# Nanobody variants against a C-type lysozyme inhibitor domain-containing protein

Target sequence: MNQVTAFGIAALCSASAAATDLTIHLKGNEPVKRMTVQFQCDAQATAMGLPSGVFAVEYLNGAGNHLAVVPVKENSMIFVTVPSGSGAKYASAQYTWWDAGSRGTTFASDFPGLKGSSSCHRVK

Starting nanobody: QLQLVESGGGLVQAGGSMRLSCAASRNTMLLYAGWHRQAPGKQRELVAKIHNGFISKADSVKGRFTISRDNTKNTVYLQMNSLKVEDTAVYYCAAEDLNDSDVYWGQGTQVTVSS

Co-folded model of the target and the binder:
């Protein structure tokens, strides 16, 4: 059995992993919990760089960290928790992501020349 | 519906310690989890809460009570040390689930501190 002619190995797994992994080693053994929530935003949010359709935000909690990963323009930006009176508020540079659940979600920018805020809501 | 199941209450002597537990019915991520209490004839008051990673406590329990959570068990704890008779109350767990954004309350657990 000396000949195997395998033509169609278009087994080129186009894994098409158009994603970059980030690995961070944190002290301790507490696991980080992940939760994905779907959102849809108004036209102002799209003009500020959020996707025009439904998009996902990933929340990461654990090991002393509380993060939100939000797609802004061509990036998955990591937002870090900041204090708020209600809801879950996060910041990354001059962007703010404030998820108050059923009461609504606000995406805001304080960049010069792009100041504003807009409304988003969770999609079930 | 998220359900909260409280446990750990009971009778304890002044100066003693007790840990309350509040288990959530689903494996979920809690935005807010906290403990309130209501003594006879008094209004319900916040004891301690965790709000998206930030802890706050009533002044009357600072240094004595510690709130914590275990993400793997969906459980929030209230460790109560150096208990005083005035800590006697029904203790209620409250939580808000990131999934459905509603605030849920437990049924309450009695803590009685005897002198």
């Amino acid at each position: 059995m000396n000949q195997v002619t395998a033509f169609g190995i278009a087994a080129l797994c186009s894994a098409s992993a158009a994603a970059t992994d980030l690995t961070i080693h944190l002290k301790g053994n507490e696991p980080v919990k992940r939760m994905t929530v779907q959102f849809q935003c108004d036209a102002q949010a799209t003009a500020m760089g959020l996707p025009s359709g439904v998009f996902a935000v990933e929340y990461l909690n654990g090991a002393g960290n509380h993060l939100a990963v939000v797609p802004v323009k061509e990036n998955s930006m990591i937002f870090v928790t900041v204090p708020s009176g209600s809801g879950a508020k996060y910041a990354s540079a001059q962007y703010t992501w404030w998820d108050a659940g059923s009461r609504g979600t606000t995406f805001a920018s304080d960049f010069p020349g792009l100041k504003g805020s807009s409304s988003c809501h969770r999609v079930k | 519906q998220l359900q909260l199941v409280e446990s750990g209450g009971g009778l304890v002597q002044a100066g003693g310690s007790m840990r309350l537990s509040c288990a959530a019915s689903r494996n979920t991520m809690l935005l807010y989890a906290g403990w309130h209490r209501q003594a006879p004839g008094k209004q319900r008051e916040l004891v301690a809460k965790i709000h998206n990673g930030f802890i706050s406590k009533a002044d009357s329990v600072k240094g004595r009570f510690t709130i914590s959570r275990d993400n793997t068990k969906n459980t929030v704890y209230l460790q109560m040390n150096s208990l005083k008779v005035e800590d006697t109350a029904v203790y209620y767990c409250a939580a808000e689930d990131l999934n459905d954004s509603d605030v849920y309350w437990g049924q309450g657990t009695q803590v009685t501190v005897s002198s």

The target was a C-type lysozyme inhibitor domain-containing protein, and the site spanned several strands and their neighboring loops. The nanobody's first binding loop, CDR1, lay across target K33 to M35, Y59 and N61. CDR2 met the target's T81 to Y90 stretch, while CDR3 reached target M35, Y59 and R122. Numbering runs sequentially along each chain and follows no antibody scheme.

All structures and binding outcomes here were predicted by computer, not measured. Each trial changed the baseline, meaning the best nanobody up to that point.

Trial 1. L98I changed a CDR3 leucine that rested against target M35 and Y59 and hydrogen bonded through its backbone to target R122. Predicted binding was weaker, and leucine stayed. The variant could not be placed reliably, but isoleucine branches closer to the backbone and may have fitted this surface less well.

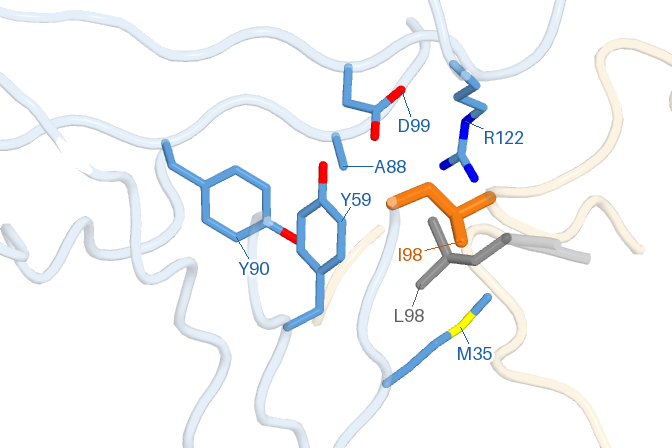
L98I is shown near target M35, Y59 and R122, with the old side chain gray, the new one orange and target residues blue. Throughout, dashed lines are the polar contacts of just the one model drawn; some don't hold up in repeat predictions, and the text doesn't count them.

Trial 2. N52F and F54L altered CDR2, where N52 hydrogen bonded to target T81 and Y90, and F54 covered target T81, V82 and P83. The pair was predicted to be very harmful. No dependable structure emerged. Losing either the amide's hydrogen bonds or the ring's broad surface could have been responsible.

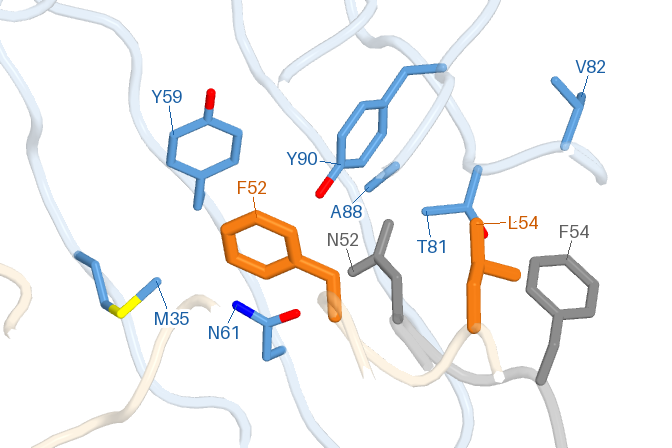
N52F and F54L appear with target T81, V82, A88 and Y90.

Trial 3. M29Q and F54N put amides in place of a methionine lying across target K33, R34, M35, Y59 and N61, and the ring over target T81 to P83. This variant was predicted to bind far worse. Its placement was uncertain, though both patches plausibly favored nonpolar partners.

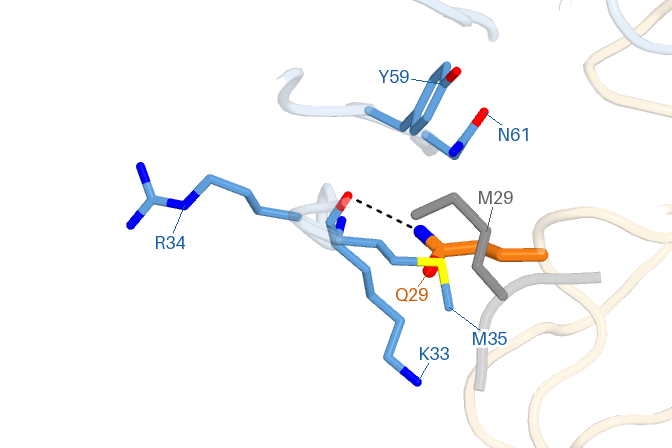
M29Q is drawn among target K33, R34, M35, Y59 and N61.

Trial 4. M29I exchanged that same methionine on the target's strands for a shorter, branched side chain. Predicted affinity increased, and this became the baseline. I29 kept every neighbor except target M35. Binder N99 gained a backbone hydrogen bond to target R122, while binder N71 lost one to target K33. A less flexible hydrophobic residue may have been easier to hold in place.

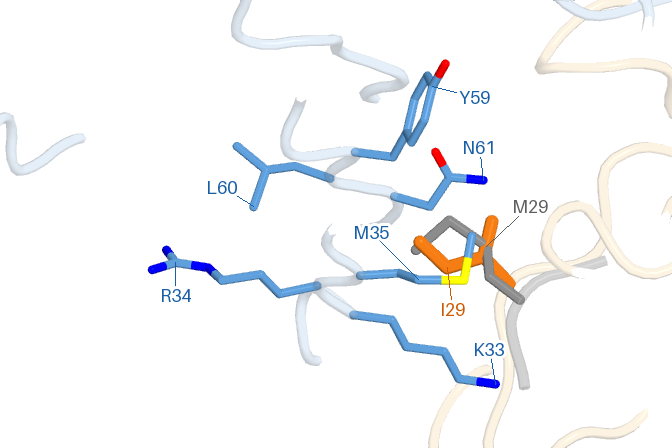
M29I is shown against target K33 to M35 and Y59 to N61.

Trial 5. N27P and N52D replaced two asparagines, the first hydrogen bonded to target K33 and the second to target T81 and Y90. Predicted binding was much weaker. The nanobody sat differently, with P27 against target N61 and G62, and D52 forming a salt bridge to target R103 and a backbone hydrogen bond to target S86. These contacts apparently could not make up for the original arrangement.

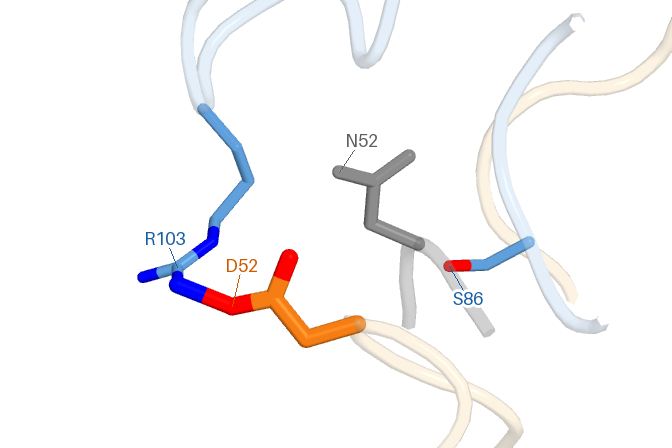
N52D appears with target S86 and R103, the old binder overlaid on the new pose.

Trial 6. N52S shortened the residue that bonded to target T81 and Y90 and leaned on target A88. This change alone was predicted to be very harmful. There was no trustworthy pose to inspect, but serine's hydroxyl probably could not match the reach and bonding pattern of an amide.

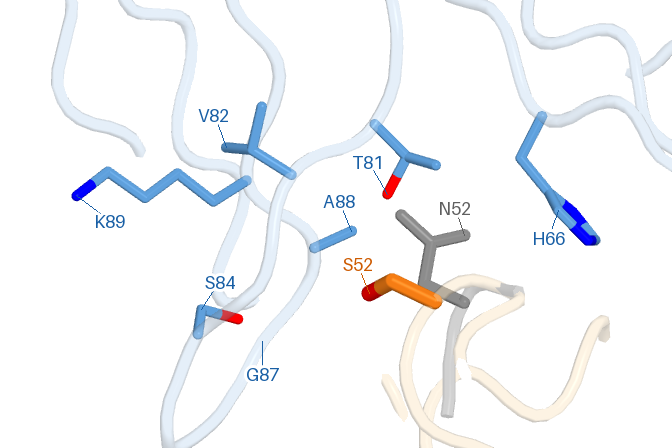
N52S is drawn near target H66, T81 and A88.

Trial 7. I29L and L31P changed CDR1, where I29 touched target K33, R34, Y59 and N61, and L31 lay on target G87 and A88. Predicted affinity decreased sharply, and the new contacts were unresolved. Proline may have distorted the loop, although its effect could not be separated from the leucine's.

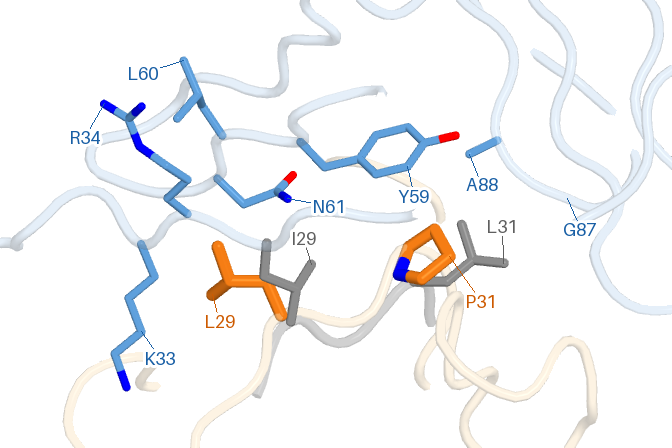
I29L and L31P are shown with target K33, Y59, N61, G87 and A88.

Trial 8. I29E put an acid where isoleucine met target K33, R34, Y59 and N61, while N52T replaced the partner of target T81 and Y90. The design was predicted to bind much worse and had no reliable pose. Partly burying a charge can be costly even near basic residues, and the missing amide offered another explanation.

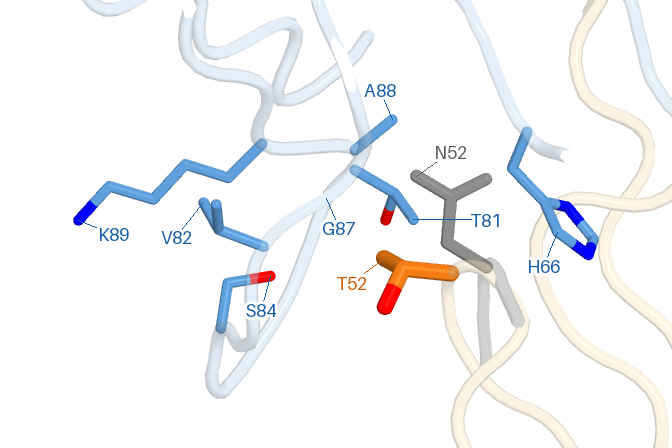
N52T appears near target H66, T81 and A88, with the variant superimposed on the earlier pose.

Trial 9. N27R lengthened a hydrogen bonding partner of target K33, and I29V trimmed the side chain beside target K33, R34, Y59 and N61. Together they made predicted binding far weaker. The geometry remained uncertain. Arginine might have repelled the target's lysine, or valine might have covered too little surface.

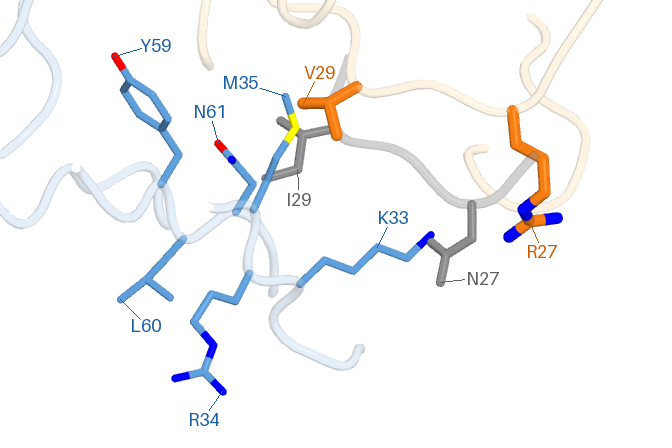
I29V and N27R are drawn with target K33, R34, Y59 and N61.

Trial 10. L31G removed the side chain over target G87 and A88, and S101D added charge to a residue that only grazed target S102. Predicted affinity fell steeply, with no clear placement. Lost packing and a looser CDR1 were plausible causes, but the aspartate could also have contributed.

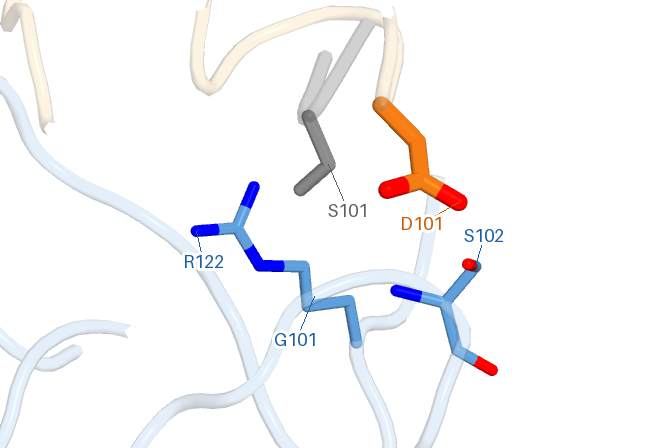
S101D is shown near target G101, S102 and R122, with the variant overlaid on the earlier pose.

Trial 11. F54Y added a hydroxyl to the ring on target T81 to P83, while S101A removed one at the edge of target S102. The combination was predicted to be very harmful. Without a dependable structure, the contacts did not explain so large an effect from such small changes.

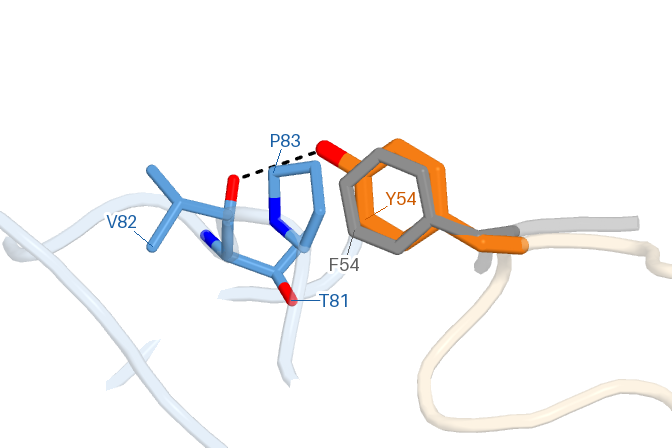
F54Y appears beside target T81, V82 and P83.

Trial 12. T28D changed a CDR1 threonine whose backbone hydrogen bonded to target K33. Predicted binding was much weaker. D28 made no consistent target contact, and binder N99 traded its backbone hydrogen bond to target R122 for a side-chain one. Aspartate may have shifted the loop, since even a backbone contact can depend on the side chain's conformational preferences.

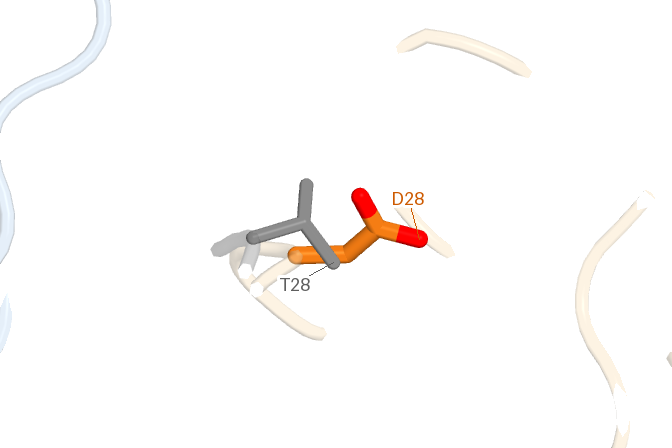
T28D is shown with no target residue close enough to draw.

Trial 13. L31Y enlarged the residue on target G87 and A88, and F54S shrank the one on target T81 to P83. The variant was predicted to bind far worse and could not be positioned with confidence. Crowding by tyrosine, loss of the phenylalanine ring, or both may have mattered.

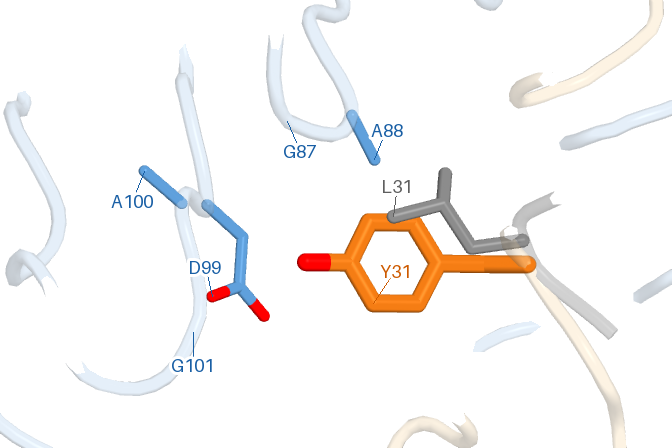
L31Y is drawn with target G87, A88 and D99 to G101.

Trial 14. I29F put a ring where isoleucine touched target K33, R34, Y59 and N61, and N99S shortened a residue contacting target M35 and R122. Predicted binding was stronger, so both changes entered the baseline. F29 kept the old neighbors and added target M35 and L60. S99 left M35 but retained the backbone bond to R122. Binder L30 and N71 gained backbone hydrogen bonds to target N61 and K33, respectively, and binder L98 reached target A88. The ring may have filled the patch more fully, though neither change was tested alone.

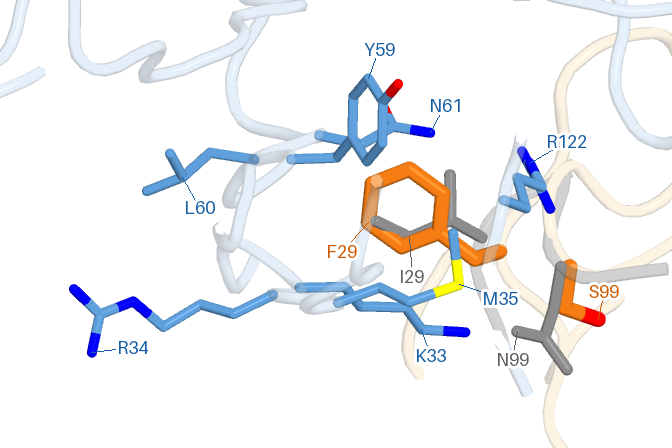
I29F and N99S appear with target K33 to M35, Y59 to N61 and R122.

Trial 15. V103L enlarged a CDR3 residue that had no lasting contact with the target. The change was predicted to be harmless but no real help, so valine stayed. Leucine also remained off the interface, which probably explained the indifference.

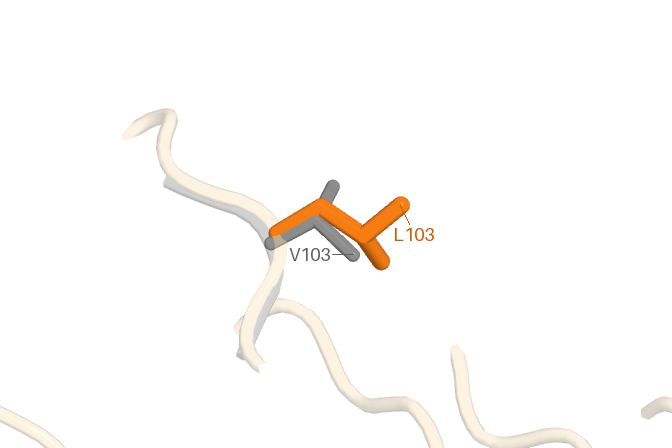
V103L is pictured without target residues, as none lies near enough.

Trial 16. N27S and N52M replaced the amides bonded to target K33 and to target T81 and Y90. Predicted affinity decreased greatly. S27 only brushed K33, while M52 lay against target H66, A88 and Y90 without the old hydrogen bonds. Binder T72 gained contact with target P31 as binder N71 lost its bond to that residue's backbone. Nonpolar contact seemed a poor substitute for the lost polar links.

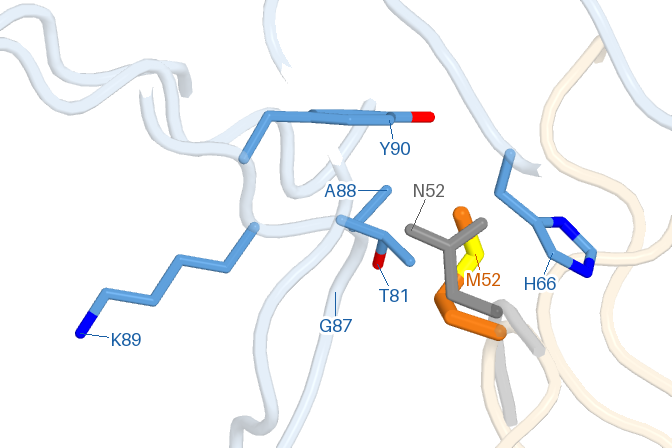
N52M is shown among target H66, T81, A88 and Y90.

Trial 17. L98V shortened the leucine that now touched target M35, Y59 and A88 and bonded through its backbone to target R122. The result was much weaker predicted binding, with no reliable pose. Like isoleucine, valine branches next to the backbone, suggesting that this position needed leucine's bulk farther out.

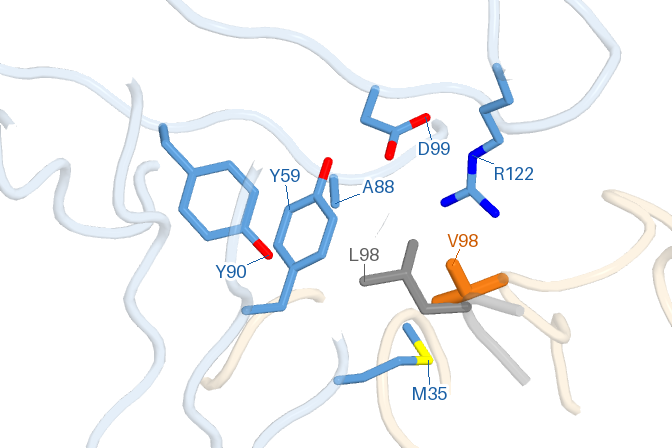
L98V is drawn near target M35, Y59, A88 and R122.

Trial 18. F29I and F54L removed two rings, one spanning target K33 to M35 and Y59 to N61, the other covering target T81 to P83. The pair was predicted to be very harmful, and the placement was unclear. Isoleucine had served at position 29 in an earlier baseline, which cast suspicion on F54L without isolating it.

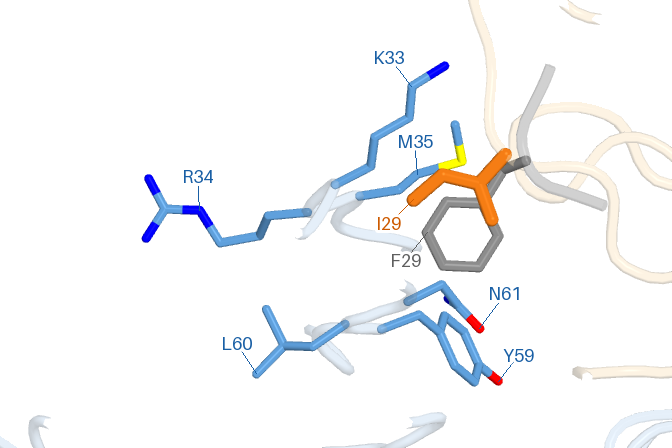
F29I appears against target K33, M35, Y59 and N61.

Trial 19. N52V placed a similarly sized, nonpolar residue where asparagine bonded to target T81 and Y90. This design was predicted to bind far worse. No firm structure was available, but valine's side chain cannot hydrogen bond, which again pointed to a need for the amide.

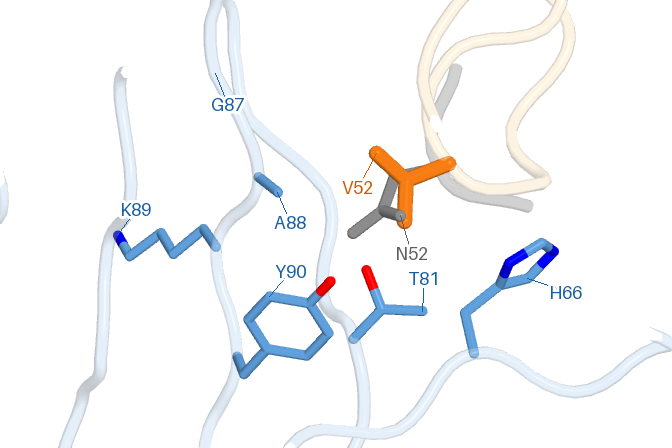
N52V is shown with target H66, T81, A88 and Y90.

The best design came from trial 14 and differed from the start by M29F and N99S. It was predicted to bind far better than the starting nanobody, with moderate confidence in the modelled interface.

Final nanobody: QLQLVESGGGLVQAGGSMRLSCAASRNTFLLYAGWHRQAPGKQRELVAKIHNGFISKADSVKGRFTISRDNTKNTVYLQMNSLKVEDTAVYYCAAEDLSDSDVYWGQGTQVTVSS

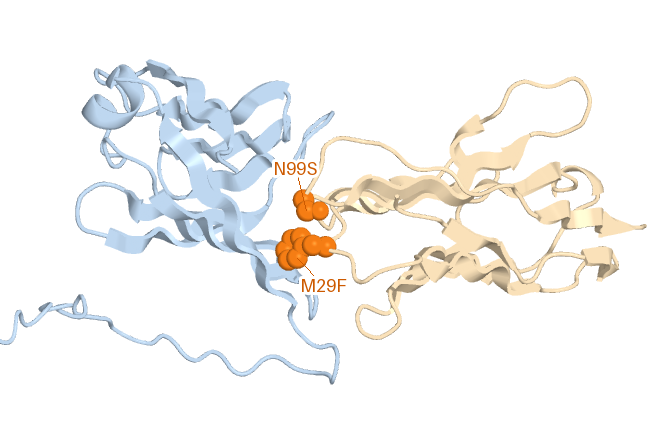
The final complex is shown with the target pale blue, the binder pale orange and the changed side chains, F29 and S99, as orange spheres.

For this target, the predictions favored a substantial hydrophobic residue at binder position 29, over target K33 to M35 and Y59 to N61. Isoleucine ranked above methionine, and phenylalanine paired with S99 ranked higher still. They also favored asparagine at 52, hydrogen bonding to target T81 and Y90, leucine at 98 against target M35, Y59 and A88, and threonine over aspartate at 28, where the backbone met target K33.

The predictions supported keeping the binder's polar N27, aliphatic L31 and aromatic F54 too, although these were only changed in pairs. Binder H51 and framework residues R69, N71 and N74 supplied further polar contacts, including a salt bridge from R69 to target E30, but were never varied.

The clearest things to avoid were giving up the amide at 52, branching near the backbone at 98, and assuming that the target's basic K33 and R34 would welcome an acid in CDR1.